A binder at this site had to deal with two kinds of surface at once: helices crowded with charged side chains, and loops rich in proline and other nonpolar residues, with exposed backbone. The target was a DNA-binding protein from Kocuria, possibly just one domain of it, and the binder was a nanobody. All structures were computed, and the effect of each edit was inferred from those predictions rather than measured.

Target sequence: MGDVVKFPAPEASSDLLWRESVGETLREERLDRGERIADVASRAGVAPQYLSEIERGRKDPSSEIFSAVAGALDLTVGEVARRAASNVDRGSLCLAA

Starting nanobody: EVQLVESGGGLVQPGGSLRLSCAASGFTSPFYYDSWVRQAPGKGLEWVSYINSEGDTINYADSVKGRFTISRDNSKNTLYLQMNSLRAEDTASYYCARQGVFHPEEVVWGQGTLVTVSS

The two are predicted to dock like this:
Amino acid sequence: MGDVVKFPAPEASSDLLWRESVGETLREERLDRGERIADVASRAGVAPQYLSEIERGRKDPSSEIFSAVAGALDLTVGEVARRAASNVDRGSLCLAA
Amino acid sequence: EVQLVESGGGLVQPGGSLRLSCAASGFTSPFYYDSWVRQAPGKGLEWVSYINSEGDTINYADSVKGRFTISRDNSKNTLYLQMNSLRAEDTASYYCARQGVFHPEEVVWGQGTLVTVSS
Repeated sequence: MGDVVKFPAPEASSDLLWRESVGETLREERLDRGERIADVASRAGVAPQYLSEIERGRKDPSSEIFSAVAGALDLTVGEVARRAASNVDRGSLCLAA
Repeated sequence: EVQLVESGGGLVQPGGSLRLSCAASGFTSPFYYDSWVRQAPGKGLEWVSYINSEGDTINYADSVKGRFTISRDNSKNTLYLQMNSLRAEDTASYYCARQGVFHPEEVVWGQGTLVTVSS
């Protein structure tokens, strides 16, 4: 017998979800490349803490900073945006056993 | 390899307390919810509580509010459930589960830890 466990989902604004999805996208690429935050931050010209906050969805970078971070990962802004949009469409809903 | 490992279950008298732990390893996404879910003998799964990855979004089932406290220590990648004022009806196997916000179909479950509340 397959069970689905439901719980009250927290509400998230579409702006927050977008920011988090961008952060997820950048973090996934960095980890896929096997790189540390400090290394990517250095190439992008930002403080490591600031990149960490971007990856955790806690900061909205300027378009210049966003482009620099994407470029440090050999991604275009368009590539990041496409992946982030795909992640937003999937959103979290419930637990399955 | 992603993994959740529960510990801390055991036999406790009514009115007693117990703290469960759930150690996480192998996860890469910073966007997830961790839950405690329990299953009483012969019963279905009952959601108990969740906490998000930052620890700033927390919720409880009505049956445990005021008695149970979920928390996390991100420096140890560990989730906790402090259970106070335990009752016989809290007897169950307690599971931790992690669901990624952006990968909702990929829920990871621990093995469970048994809590028995009996005189």

Numbering ran sequentially along each chain, with no antibody scheme. Each mutant was made from the best design so far, the incumbent, and compared with it.

With Y to F at position 50, the binder's predicted hold on the target loosened. In CDR2, Y50 had rested against target F7 and P10 and hydrogen-bonded to the backbone of target P8. Phenylalanine kept the ring but lacked the hydroxyl, which suggested that this bond mattered, although the mutant could not be placed reliably. The starting design stayed.

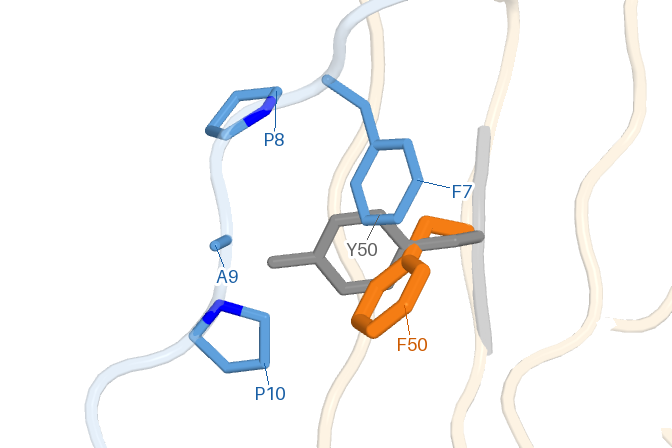
Y to F at position 50, overlaid on the earlier pose near target F7, P8 and P10, with the old side chain gray, the new one orange and target residues blue. Dashes in these pictures mark polar contacts in a single prediction; the text follows the consensus of the predictions, so the two can differ.

T to D at position 28 with Y to M at position 50 was likely a setback. In CDR1, T28 had touched target L31 and made a backbone hydrogen bond to target R27, while methionine offered neither the ring nor the hydroxyl of Y50. No dependable pose emerged to apportion blame, and both edits were dropped.

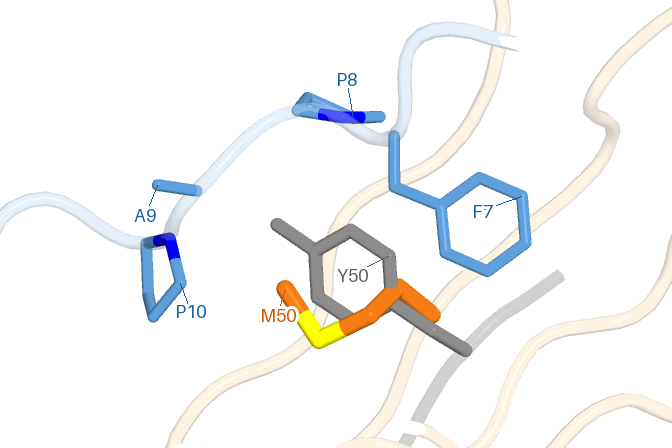
Y to M at position 50, near target F7, P8 and P10.

The bottom line on Y to W at position 33, E to T at 54, T to L at 57 and Q to V at 99 was poorer predicted binding. Binder Y33 had leaned on target P10, which binder T57 only grazed. Binder E54 had paired with target R56 and R58, and Q99 in CDR3 had bonded to the backbone of target C94. The new side chains could not supply that charge or amide, but the uncertain pose left the cause open. None was kept.

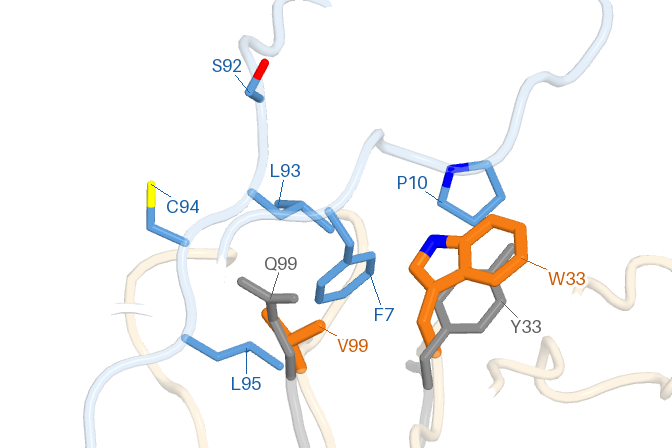
Q to V at position 99 and Y to W at 33, near target P10, C94 and L95.

With Y to Q at position 33 and D to S at 56, the modelled hold weakened, and both were discarded. Binder D56 had no stable contact to lose, so a polar amide replacing the ring against target P10 was the more obvious suspect. No trustworthy pose was available to check this.

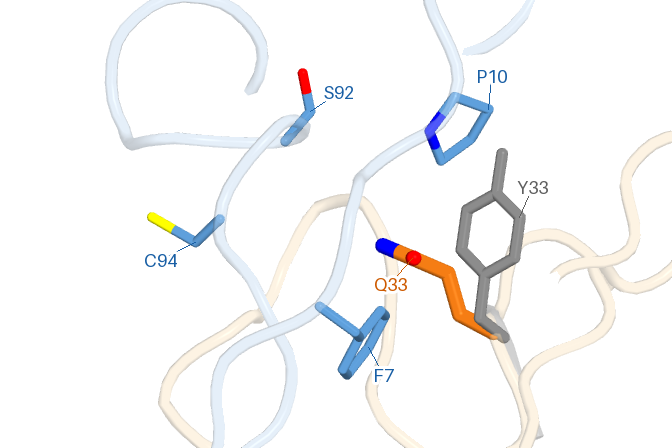
Y to Q at position 33, near target F7 and P10.

P to Y at position 30 with S to V at 35 was likely an improvement. Binder P30 had only packed against target R27, whereas Y30 also hydrogen-bonded to it and reached target E55 and R56. Binder S35 had scarcely met target L95, but V35 nestled against both L95 and F7, a natural setting for a nonpolar group. Binder E105 also gained a salt bridge to target R90. Either edit could have driven the gain, and the pair entered the incumbent.

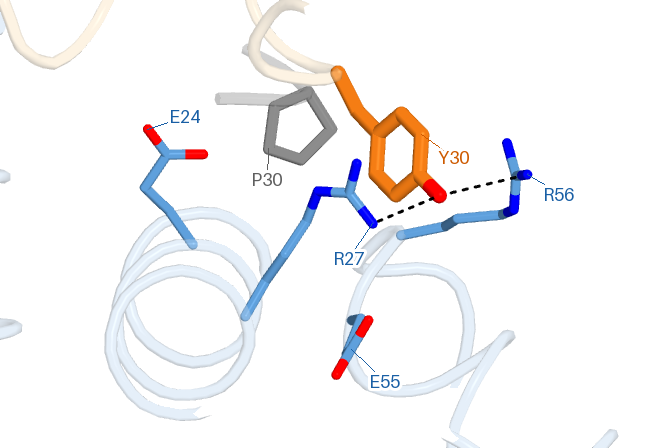
P to Y at position 30, near target R27, E55 and R56.

For F to Q at position 31 with F to Y at 102, the bottom line was much poorer predicted binding. Binder F31 had lain against target E20, E24 and R56, and binder F102 against target L17, E20, S21, E24 and N87. Even charged side chains have carbon stems that a ring can cover, so added polarity may have been unwelcome. The pose was too uncertain to tell, and neither edit survived.

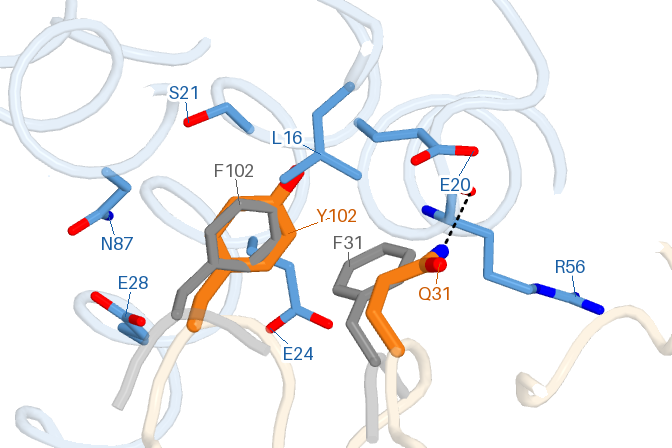
F to Y at position 102 and F to Q at 31, near target E20, E24, R56 and N87.

With T to R at position 28, the predicted hold tightened. Binder T28 had by then only brushed target R27. Arginine made a backbone hydrogen bond there, bonded to the backbone of target E28, packed on target L31 and formed a salt bridge with target D32. Its length and charge plausibly suited this acidic stretch, and it was carried forward.

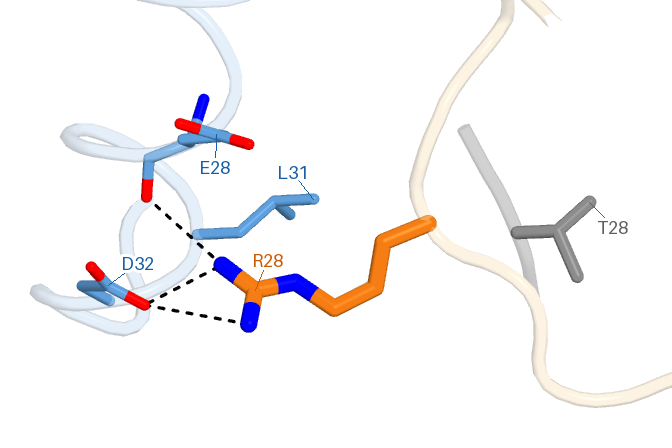
T to R at position 28, near target E28, L31 and D32.

F to L at position 27, Y to I at 33, N to R at 52 and G to W at 100 were together likely a gain. Binder I33 kept the tyrosine's contacts with target P10 and L93 and added target F7. Where binder N52 had made no lasting contact, R52 packed on target P10 and formed a salt bridge with target E20. Binder L27 and W100, at previously idle positions, merely skimmed the target, and binder R28 lost its contacts with target E28, L31 and D32. All four edits joined the incumbent, with none singled out for credit.

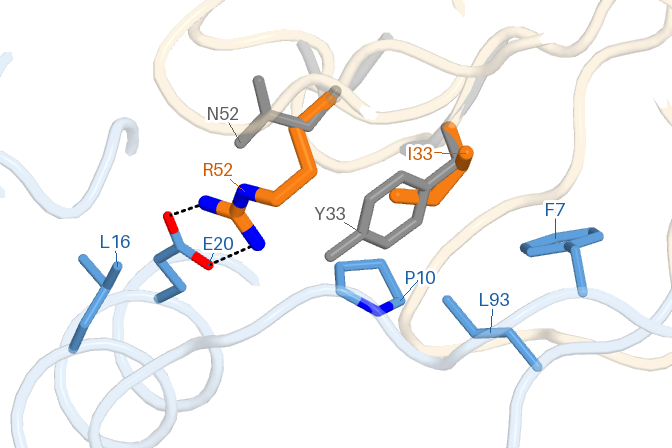
Y to I at position 33 and N to R at 52, near target F7, P10, E20 and L93.

R to W at position 28, R to L at 52, F to L at 102 and P to Y at 104 came down to far poorer predicted binding. The set removed the charge that paired with target E20 and the ring beside target S21 and N87, and added bulk near target R27 and R90. Without a credible pose these effects could not be separated, and the incumbent stood.

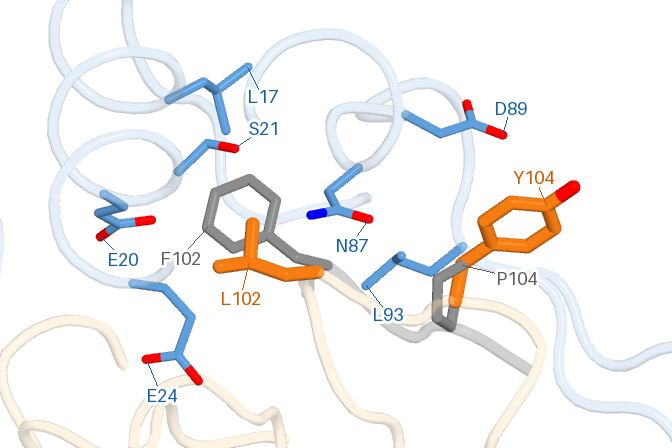
F to L at position 102 and P to Y at 104, near target E20, S21, N87 and L93.

With E to D at position 54, the computed hold grew firmer. Binder E54 had formed a salt bridge with target R58, while the shorter D54 packed on target L16 instead. Binder F31 gained contact with target G57, and binder E105 lost its bridge to target R90. The contacts did not readily explain the gain, but D54 was retained.

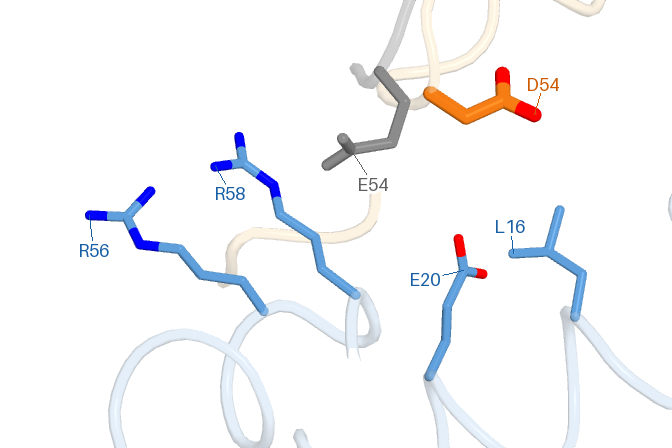
E to D at position 54, near target L16, E20 and R58.

F to T at position 102 was likely a major setback. Threonine still touched target E24 and N87 and even hydrogen-bonded to E24, but it no longer covered target E20 and S21. Binder H103 lost its own bond to target E24, and binder D54 sat near the like charge of target E20. A small polar group apparently could not replace the broad ring, so F102 stayed.

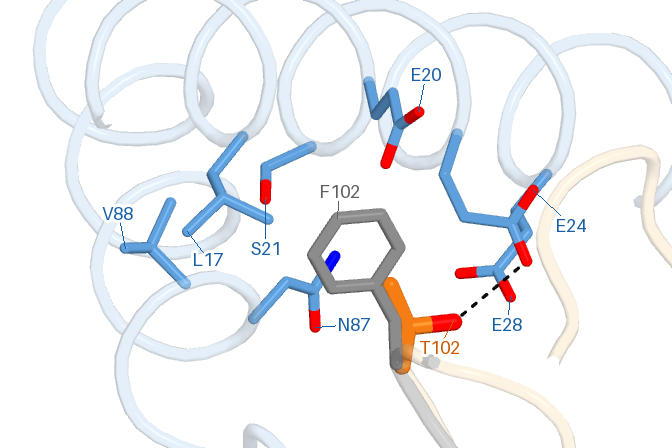
F to T at position 102, near target E20, S21, E24 and N87.

The verdict on Y to F at position 50 with R to K at 52 was poorer predicted binding. Binder K52 preserved the salt bridge to target E20, and binder F50 still packed on target F7 and P10. The bond to the target P8 backbone vanished, however, as did the contact of binder V37 with target V5. This again pointed to the hydroxyl, though lysine could have contributed. Both were rejected.

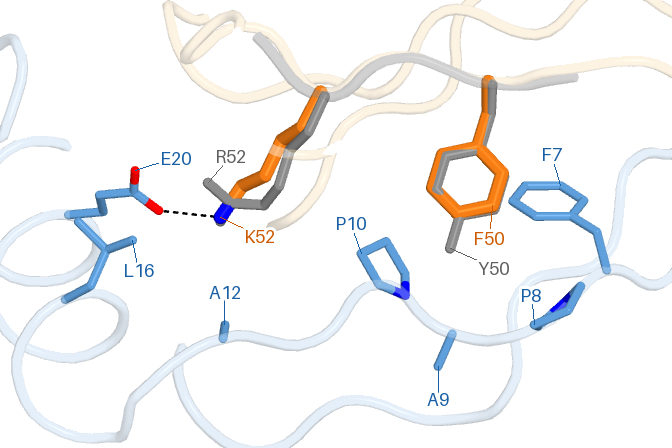
Y to F at position 50 and R to K at 52, near target F7, P8, P10 and E20.

With F to Q at position 102 and P to L at 104, the predicted hold slackened. Binder Q102 retained target S21, E24 and N87 but lost E20, and binder H103 again gave up its bond to target E24. Binder L104 packed on target R90 and L93, where proline had hardly engaged. That seemingly failed to offset the missing ring, and the pair was set aside.

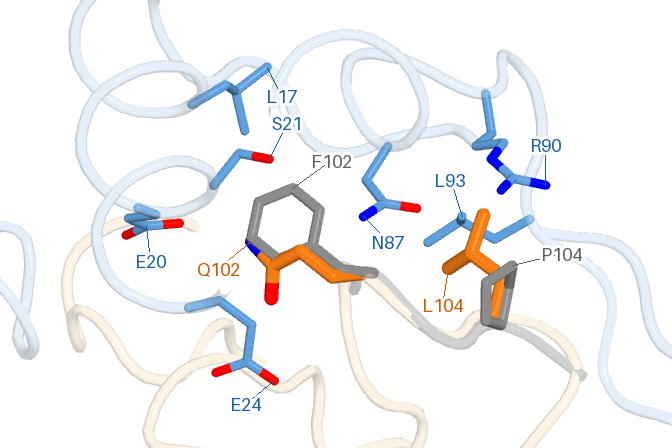
F to Q at position 102 and P to L at 104, near target E20, E24, R90 and L93.

Q to R at position 99 was likely a wash. Arginine kept the packing on target L95 but lost the hydrogen bond to the target C94 backbone, suggesting that this bond was dispensable. The incumbent kept Q99.

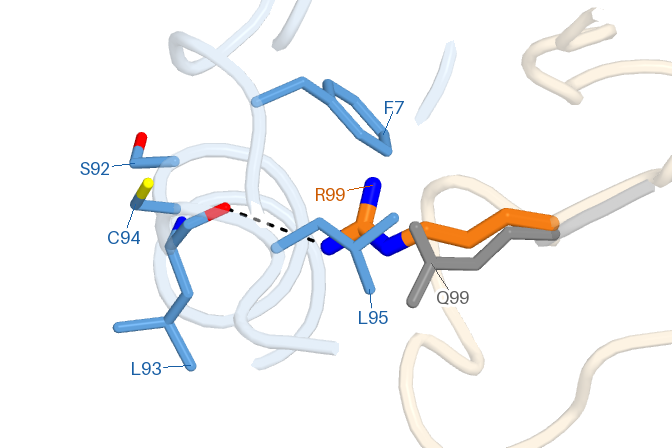
Q to R at position 99, near target C94 and L95.

The net result of L to T at position 27, F to T at 31, D to N at 54 and H to I at 103 was much poorer predicted binding. Binder T31 hydrogen-bonded to target E24 but lost the ring's reach to target R56 and G57. Binder I103 forfeited the histidine's bonds to target E24 and E28, binder N54 only grazed target L16, and binder T27 lost an already faint contact. The changes at 31 and 103 looked costliest, though neither was tested alone. None was adopted.

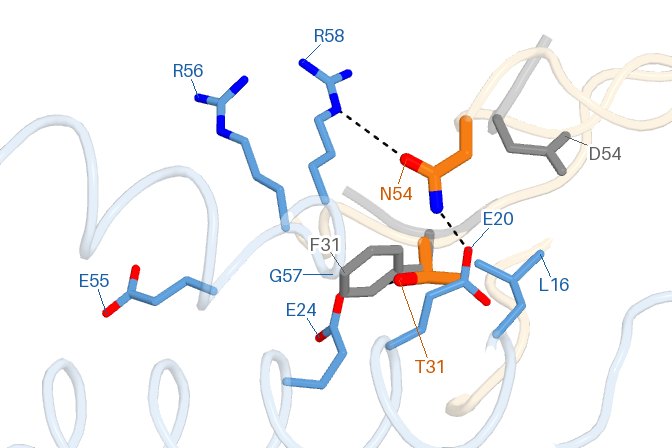
F to T at position 31 and D to N at 54, near target L16, E24, R56 and G57.

With Y to R at position 50, the modelled hold loosened. Arginine touched target P8 and bonded to the backbone of target A9, but gave up the packing on target F7 and P10 and the bond to P8. A hydrogen bond without the ring seemed insufficient here, and Y50 remained.

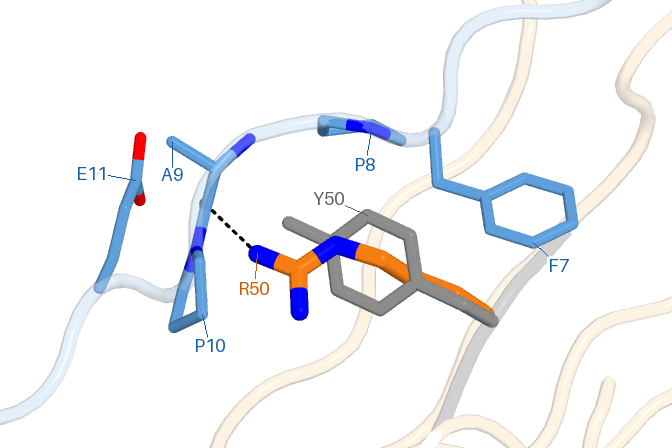
Y to R at position 50, near target F7, P8, A9 and P10.

V to L at position 35 with V to A at 107 was likely an improvement. Binder L35 met target F7 and L95 as valine had, while binder A107 largely withdrew from target L95. Binder Y50 gained packing on target P8, and binder H103 a hydrogen bond to target R90. The redistributed bulk may have let the surfaces settle together, and both edits were kept.

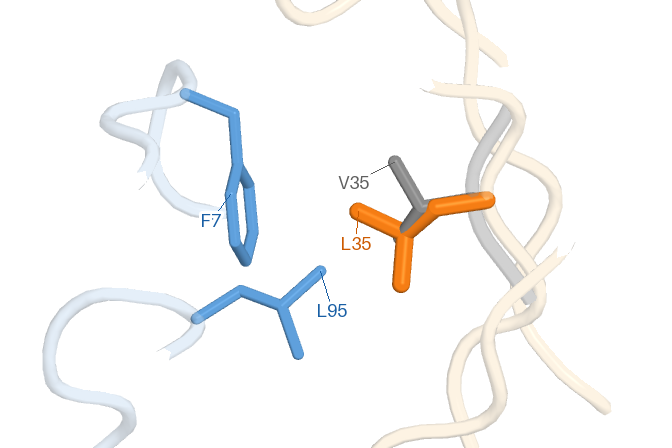
V to L at position 35, near target F7 and L95.

That mutant was the best overall, with a confidently modelled interface and far better predicted binding than the start. It carried L27, R28, Y30, I33, L35, R52, D54, W100 and A107.

Final nanobody: EVQLVESGGGLVQPGGSLRLSCAASGLRSYFYIDLWVRQAPGKGLEWVSYIRSDGDTINYADSVKGRFTISRDNSKNTLYLQMNSLRAEDTASYYCARQWVFHPEEAVWGQGTLVTVSS

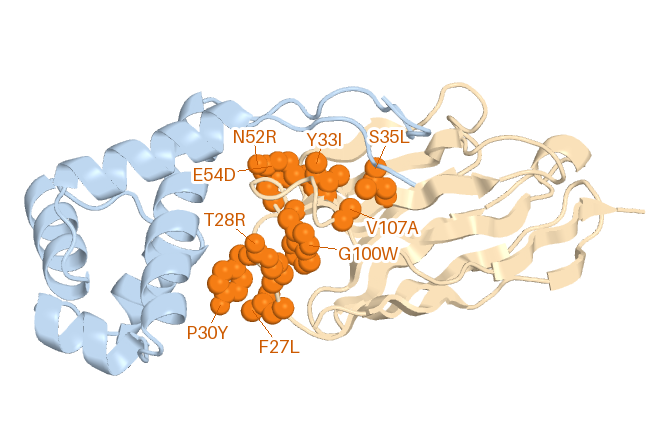
The final complex, with the target pale blue, the binder pale orange and side chains that differ from the start as orange spheres.

On the target's helices, the predictions favored broad rings flanked by polar partners. Binder F102, and less certainly F31, covered the surface around target E20 and E24, while binder Y30 lay on target R27 and R56. Binder R28, R52 and H103 complemented the nearby acidic residues, and aspartate was preferred to glutamate at binder position 54.

On the target's loops, they favored tyrosine at binder position 50, offering both ring and hydroxyl, and designs with aliphatic side chains at 33 and 35 against target P10, F7 and L95. Binder framework residues V37, L45, W47 and W109 also covered these loops but were never varied. The changes to avoid were replacing Y50 or F102 and, more tentatively, giving up F31 or H103: new hydrogen bonds did not rescue the mutants that lost ring packing.